# Reading a minibinder's interface with a HicB family antitoxin

Our target is a HicB family antitoxin from a type II toxin-antitoxin system of Actinopolyspora. The site we care about is a mostly helical surface where exposed aromatic and aliphatic side chains lie among charged ones.

Here is the target sequence, which may be one domain of the protein: MSQPHTQLSVFLRQGEWLLDEAAFAVGGQHYSPTQCRRAATVLDELAAALRQHADLLPSGEPTTGELPTGEPPTEPPPDDRDDEPDG

And here is our starting design, a minibinder of 94 residues: STVMRIIRRFQKRPLKEAAEPTEEFSDKLLALASRVTLKQIEVTQRAVRKLRKERDVEKIISITINALYQIENELSEDDLEVIAQYLFYRALNQ

Predicted starting complex, target first:
């Protein structure tokens, strides 16, 4: 029900807390190898979420974003047949 | 109250010892951080900021109690205890 961008925003804020804690603990020399690996796993998930979000954006890269499966594309000739809007 | 029950458990021994970062605490903190709401994050981080440079144990406890009461209806007693331990840890290891 939440919009994807809102869910990502929450996840980023959780990551912010994770990084703030990790920085504090590493600086204090109480961040264990297990904690490092678990934090890295969460950061990998954040990275994946950001990449997936980028794929949903309308016009970042020409090959991704807005029309992987949605509306008929506006790519060059392939869909010119139904791009004829003469009204 | 649930908050005072938690605080009394921490007061049974020196707070610095109760706030030591064990592996069990660290596991619980990481798990909790992955599922906290924005309100829980904001309350906790605001408390951490209030605890900066605070050295008075009574004030550290008071700030912690205040933060826990703001979120006590949103988290289990175990999760509230993790938050309390986190705040003591941040206050006593700066």
């Amino acid at each position: 029900m939440s919009q994807p961008h809102t869910q990502l925003s929450v996840f980023l804020r959780q990551g912010e807390w994770l990084l703030d804690e990790a920085a504090f603990a590493v600086g204090g020399q109480h961040y264990s190898p297990t904690q490092c690996r678990r934090a890295a796993t969460v950061l990998d998930e954040l990275a994946a979420a950001l990449r997936q979000h980028a794929d949903l954006l309308p016009s970042g890269e020409p090959t991704t974003g807005e029309l992987p499966t949605g509306e008929p594309p506006t790519e060059p000739p392939p869909d010119d047949r139904d791009d004829e809007p003469d009204g | 109250s649930t908050v005072m029950r938690i605080i009394r458990r921490f007061q049974k021994r020196p707070l610095k010892e109760a706030a030591e970062p064990t592996e069990e605490f660290s596991d619980k903190l990481l798990a909790l951080a992955s599922r906290v709401t924005l309100k829980q994050i904001e309350v906790t981080q605001r408390a951490v900021r209030k605890l900066r440079k605070e050295r008075d144990v009574e004030k550290i406890i008071s700030i912690t109690i205040n933060a826990l009461y703001q979120i006590e209806n949103e988290l289990s007693e175990d999760d509230l205890e993790v938050i309390a331990q986190y705040l003591f840890y941040r206050a006593l290891n700066q």

Every structure and outcome here is a computed prediction, with no experiment to confirm it. Each variant is built on the running best and ranked against it, beginning with the starting design.

## 1. Ile41 to Glu

We begin in the binder's helix 4, where Ile41 lies against the target's Arg13, Gln14 and Trp17. Ile41 to Glu, compared with the running best, is predicted to reduce affinity sharply.

The variant cannot be placed reliably on the target, so we have no new contacts to inspect. Burying a charge where a hydrophobic side chain sat is probably costly. We keep Ile41.

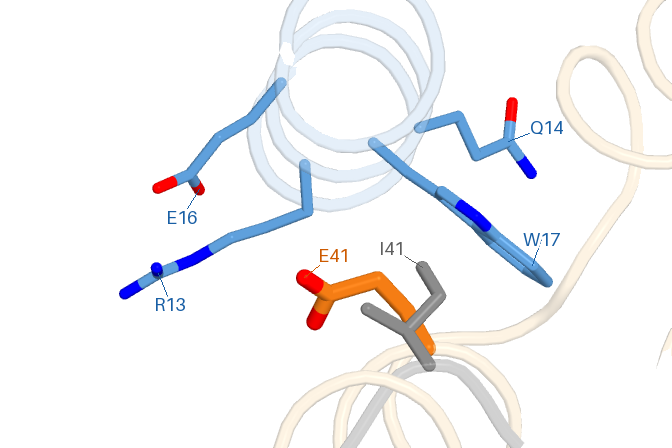
Ile41 to Glu, with the old side chain in gray, the new one in orange, and the target's Arg13, Gln14, Glu16 and Trp17 in blue. Only one of the repeated predictions is pictured each time, with dashes for its possible hydrogen bonds; the description keeps to bonds found in a majority of the models.

## 2. Ile83 to Phe

The binder's Ile83, in helix 6, has no consistent contact with the target. Following Ile83 to Phe, we expect binding about as tight as that of the running best.

The new ring reaches the target's Trp17, but the binder's Tyr86 loses its hydrogen bond to that residue, and other nearby contacts shift. Gains and losses may simply cancel, and Ile83 stays.

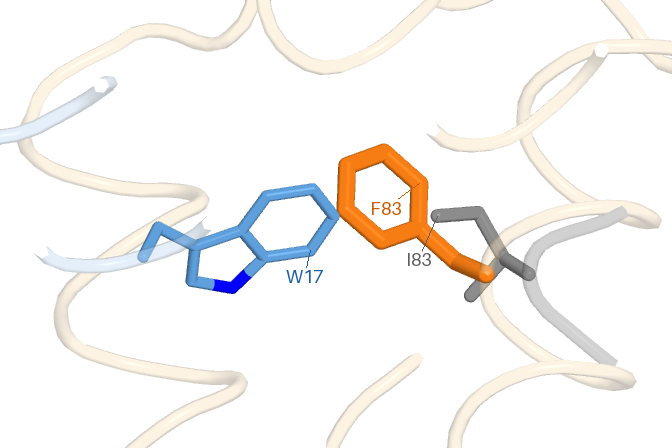
Ile83 to Phe, shown with the target's Trp17.

## 3. Glu23 to Pro, Ser26 to Arg and Glu42 to Ile

In the binder's helix 3, Glu23 hydrogen bonds to the target's Ser32, and Ser26 to its Gln35. The binder's Glu42, in helix 4, only grazes the target's Arg13. When the triple variant is weighed against the running best, its predicted binding is far worse.

No dependable bound arrangement emerges. Proline could disturb the helix and arginine could crowd its neighbors, but we cannot separate these effects. None of the substitutions is kept.

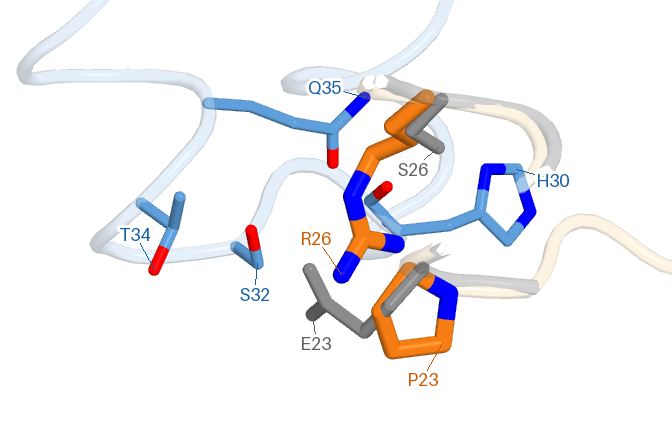
Ser26 to Arg and Glu23 to Pro, laid onto the earlier design's pose, with the target's His30, Ser32, Thr34 and Gln35.

## 4. Gln45 to Phe

Gln45, in the binder's helix 4, just brushes the target's Trp17. Gln45 to Phe is predicted to lower affinity relative to the running best.

You might hope for two rings stacking, but the modelled complex becomes uncertain. Perhaps a rigid ring fits this spot less well than a flexible polar chain. We retain glutamine.

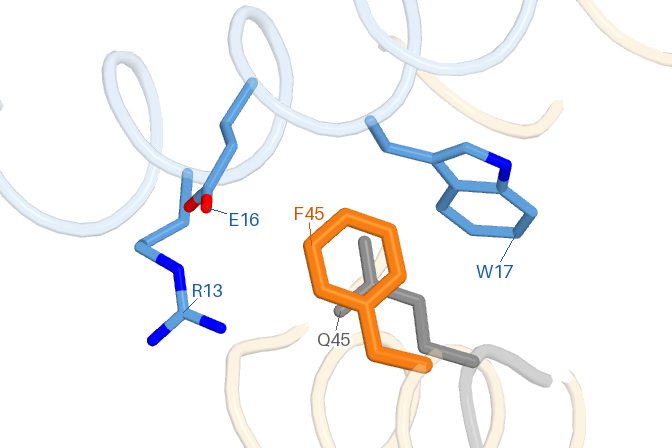
Gln45 to Phe, with the target's Arg13, Glu16 and Trp17.

## 5. Ser26 to Lys, Glu42 to Arg and Asn93 to Ser

Recall that the binder's Ser26 bonds to the target's Gln35, while Glu42 sits near the target's Arg13. Asn93, in the binder's closing loop, rests on the target's Phe24. Following these substitutions, the binder is expected to hold much less tightly.

Its placement is too doubtful to give us contacts. Repulsion between the new arginine and the target's Arg13 is one possibility, though any of the three changes could contribute. The running best stands.

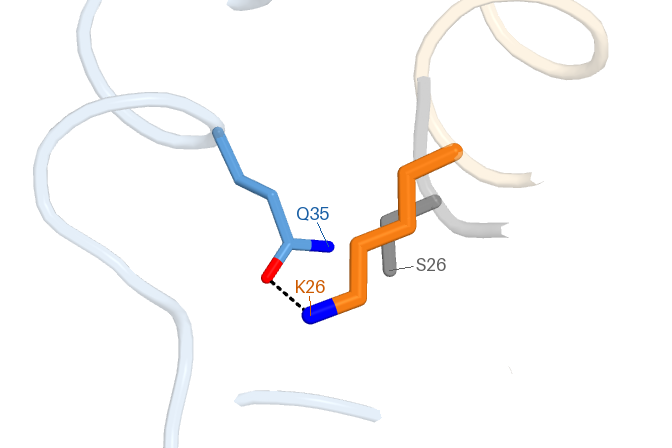
Ser26 to Lys, shown with the target's Gln35.

## 6. Val36 to Thr

Now look at the binder's loop between helices 3 and 4. Val36 touches the target's Trp17, and its backbone hydrogen bonds to the target's Gln14. Set against the running best, Val36 to Thr has roughly equivalent computed binding.

Both contacts survive, presumably because threonine has nearly the shape of valine. With no clear gain, we stay with valine.

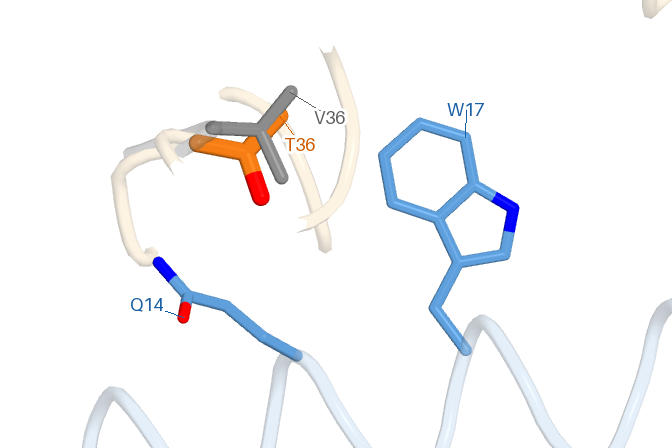
Val36 to Thr, with the target's Gln14 and Trp17.

## 7. Val36 to Tyr

We stay with that valine, beside the target's Gln14 and Trp17. Val36 to Tyr, compared with the running best, is predicted to cut affinity substantially.

The binder no longer settles convincingly on the site. Since threonine's hydroxyl is tolerated, the likely problem is bulk. Tyrosine is set aside.

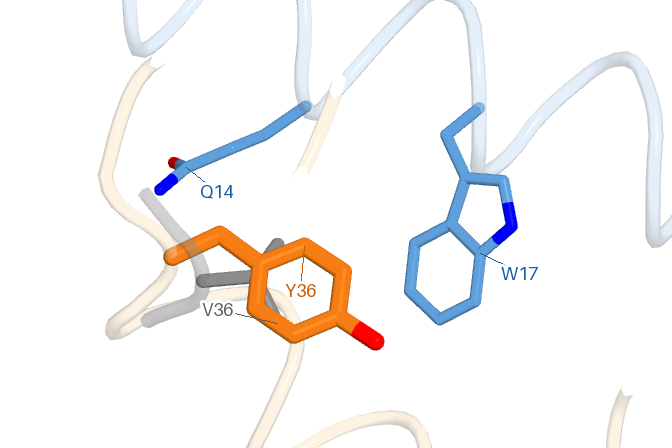
Val36 to Tyr, with the target's Gln14 and Trp17.

## 8. Arg90 to Trp

Arg90, in the binder's helix 6, forms a salt bridge with the target's Asp20 and leans on its Phe24. After Arg90 to Trp, we expect much weaker binding.

We have no trustworthy complex, but chemistry suggests a reason. Arginine offers both a charged tip and a chain that can lie along a ring, and tryptophan cannot replace the charge. Arg90 stays.

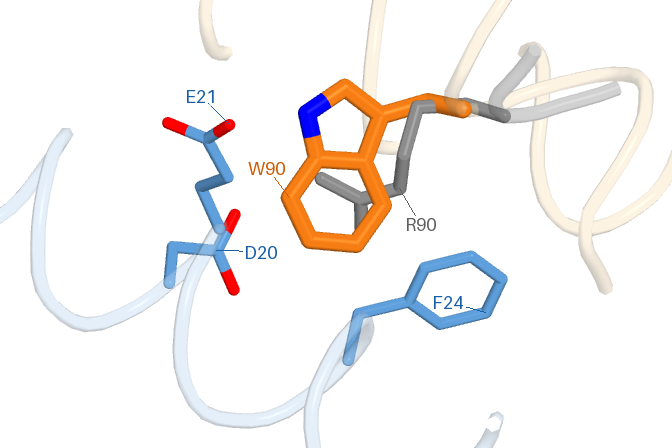
Arg90 to Trp, with the target's Asp20, Glu21 and Phe24.

## 9. Asn93 to Asp

Asn93 to Asp keeps the shape of the binder's loop residue on the target's Phe24 and adds a negative charge. Against the running best, its modelled binding is judged worse.

The bound position is again unclear. A carboxylate is plausibly a poorer neighbor for an aromatic face than a neutral amide, and we do not carry it forward.

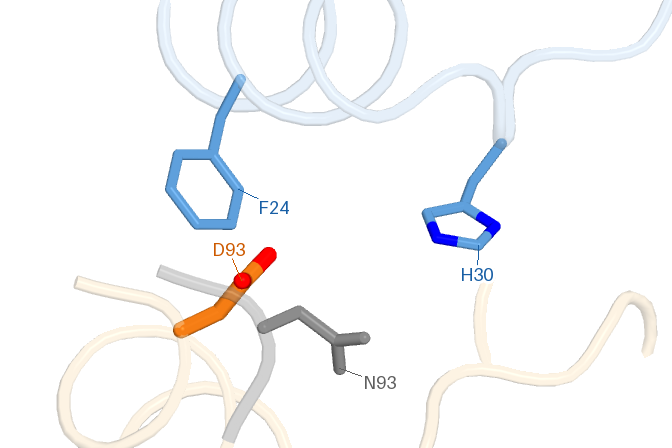
Asn93 to Asp, with the target's Phe24 and His30.

## 10. Leu30 to Phe, Ser34 to His and Asn93 to Tyr

In the binder's helix 3, Leu30 contacts the target's Leu18 and Arg38, and Ser34 skims its Gln14. The binder's Asn93 still rests on the target's Phe24. Together, these substitutions are predicted to enhance affinity greatly.

Phe30 lies against the target's Arg38 and Val42, and Tyr93 spans its Phe24 and His30. His34 makes only glancing contact. The larger rings probably cover more surface in two separate patches, although no single substitution can claim the gain. This becomes the running best.

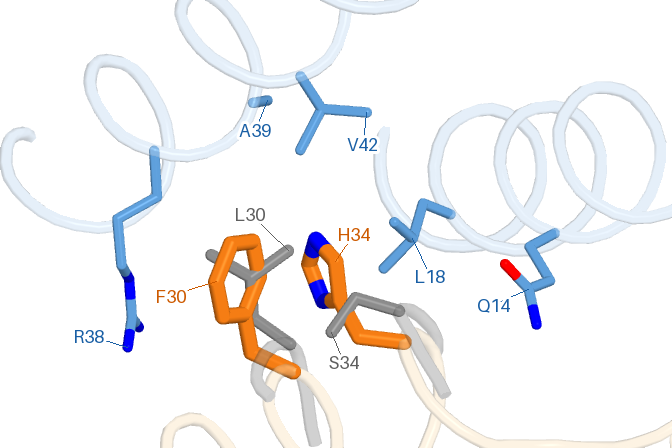
Leu30 to Phe and Ser34 to His, with the target's Gln14, Leu18, Arg38 and Val42.

## 11. Phe30 to Asp

Take the binder's new Phe30, against the target's Arg38 and Val42. Following Phe30 to Asp, the design is expected to bind far less tightly.

Aspartate does form a salt bridge with the target's Arg38, but it also sits near the like charge of the target's Glu21. The ring's packing disappears, as does a contact the binder's Ile83 has by now made with the target's Trp17. One salt bridge apparently cannot repay these costs, so Phe30 stays.

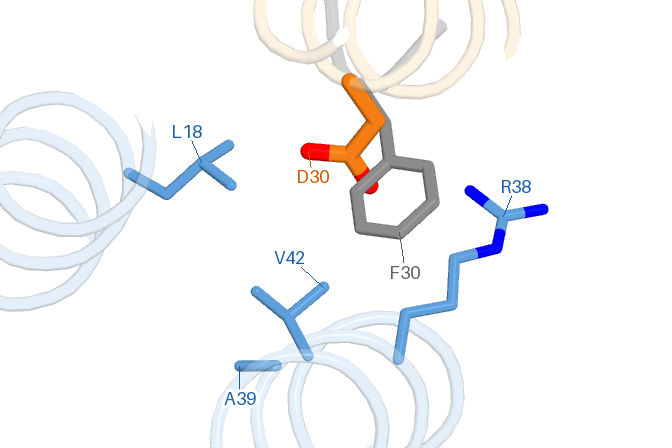
Phe30 to Asp, with the target's Leu18, Arg38, Ala39 and Val42.

## 12. Leu29 to Asn, Tyr86 to Val and Gln94 to Tyr

The binder's Leu29, in helix 3, and Tyr86, in helix 6, both meet the target's Trp17 and Glu21, with Tyr86 hydrogen bonding to the tryptophan. The binder's terminal Gln94 touches the target's Phe24. Next to the running best, this variant's predicted binding is much worse.

No reliable complex results. Stripping large side chains from around the tryptophan is a reasonable suspect, but the changes are not tested separately. We keep none.

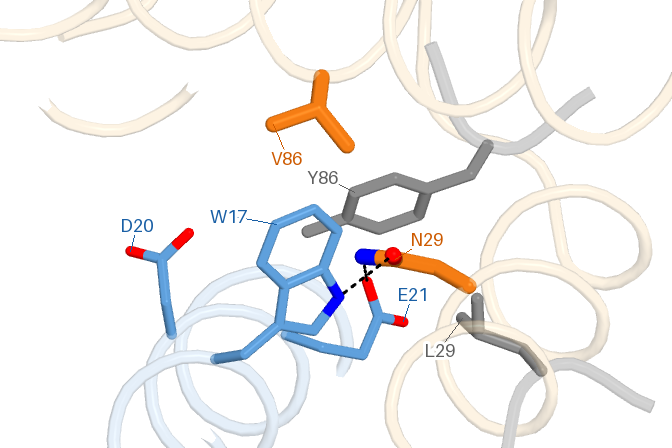
Leu29 to Asn and Tyr86 to Val, with the target's Trp17, Asp20 and Glu21.

## 13. Asp27 to Gln and Leu29 to Ile

Along the binder's helix 3, Asp27 forms a salt bridge with the target's Arg38, and Leu29 contacts its Trp17 and Glu21. This pair of substitutions is predicted to reduce affinity.

Gln27 still touches the arginine but cannot pair with its charge, while Ile29 keeps only the tryptophan contact. Either loss could explain the decline, and the running best is unchanged.

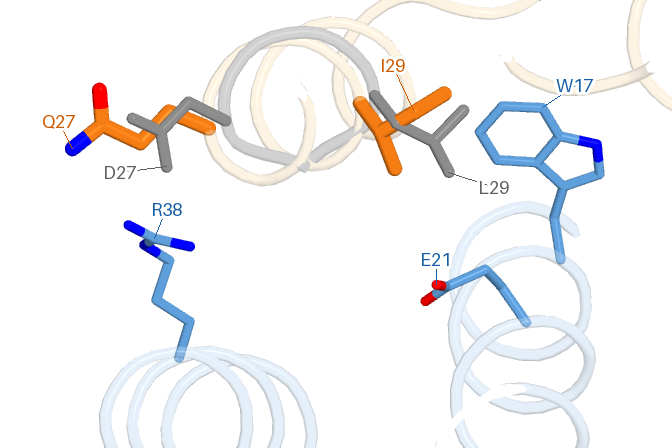
Leu29 to Ile and Asp27 to Gln, with the target's Trp17, Glu21 and Arg38.

## 14. Val36 to Ala

We return to the binder's Val36, which touches the target's Trp17 and bonds through its backbone to the target's Gln14. Following Val36 to Ala, we expect tighter binding.

Alanine preserves both contacts, and elsewhere the binder's Gln45 gains a hydrogen bond to the target's Asp20. A smaller residue may let the binder settle more comfortably, which fits what we saw with threonine and tyrosine. Ala36 joins the running best.

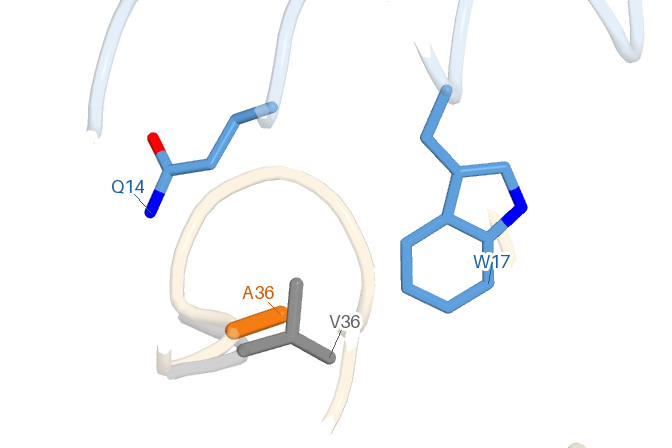
Val36 to Ala, with the target's Gln14 and Trp17.

## 15. His34 to Lys and Arg35 to Ser

At the end of the binder's helix 3, His34 now makes a backbone hydrogen bond to the target's Gln14, which Arg35 hardly reaches. Compared with the running best, the double variant's computed binding is better.

Lys34 keeps the backbone bond, lies along the target's Leu18 and forms a salt bridge with its Glu45. Ser35 remains peripheral. The contacts suggest a role for lysine, but we cannot divide the credit, and both substitutions go forward.

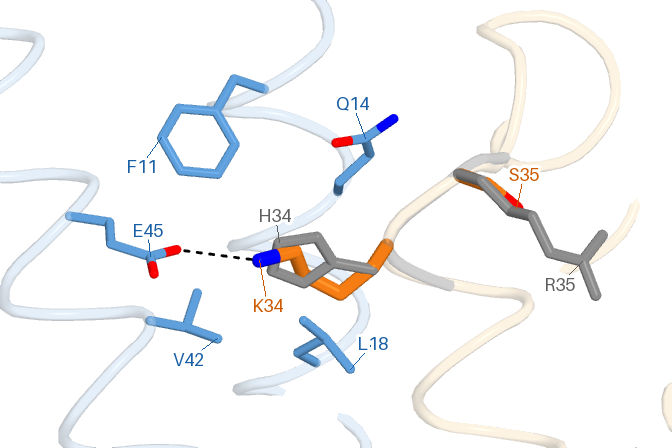
His34 to Lys and Arg35 to Ser, with the target's Gln14, Leu18, Val42 and Glu45.

## 16. Ala33 to Ile

Ala33, in the binder's helix 3, sits against the target's Trp17 and Leu18. Ala33 to Ile is predicted to raise affinity over the running best.

Isoleucine retains those neighbors and also reaches the target's Gln14, probably filling space that alanine leaves open. We keep it.

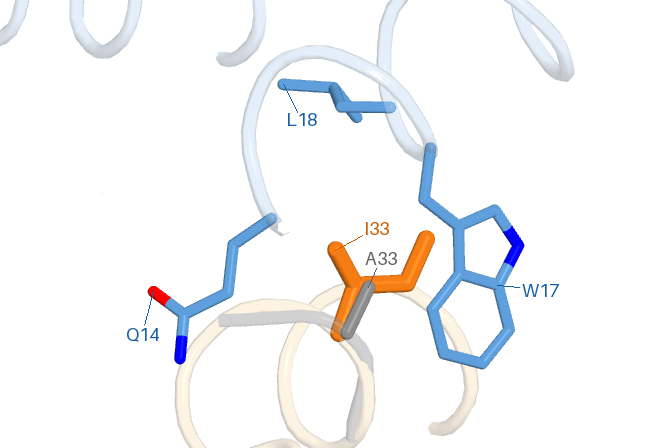
Ala33 to Ile, with the target's Gln14, Trp17 and Leu18.

## What this target wants from a binder

Our best design overall carries Leu30 to Phe, Ala33 to Ile, Ser34 to Lys, Arg35 to Ser, Val36 to Ala and Asn93 to Tyr. Its interface is modelled with confidence, and its predicted binding is far better than that of the start.

Here is its sequence: STVMRIIRRFQKRPLKEAAEPTEEFSDKLFALIKSATLKQIEVTQRAVRKLRKERDVEKIISITINALYQIENELSEDDLEVIAQYLFYRALYQ

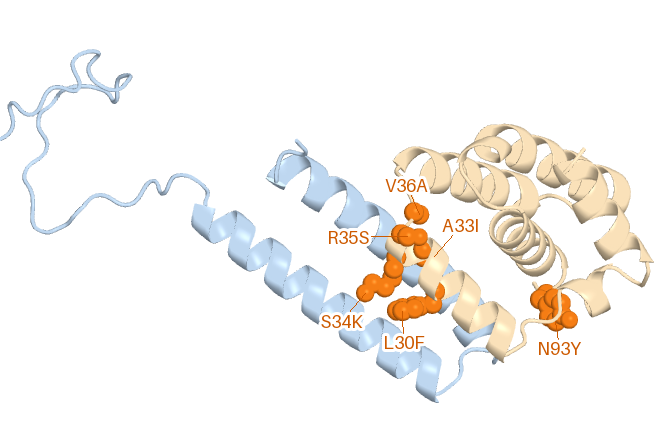
The whole final complex, with the target in pale blue, the binder in pale orange and side chains that differ from the start as orange spheres.

The predictions favor a largely hydrophobic cradle around the target's Trp17 and Leu18, including the binder's Ile33, Ile41 and Tyr86, with a small residue at position 36 whose backbone bonds to the target's Gln14. On the flanks, they favor an aromatic ring at binder position 30, against the target's Arg38 and Val42, and possibly another at 93, against its Phe24 and His30.

Around this packing, the favored design matches charges: the binder's Asp27, Lys34, Glu42 and Arg90 pair with the target's Arg38, Glu45, Arg13 and Asp20, respectively. Of those four, only Arg90 is tested alone.

As for what to avoid in the binder, the predictions argue against acidic residues at 30, 41 and 93, and against bulky rings at 36, 45 and 90. They favor adding size where there seems to be room, and adding charge where it meets a partner without giving up hydrophobic packing.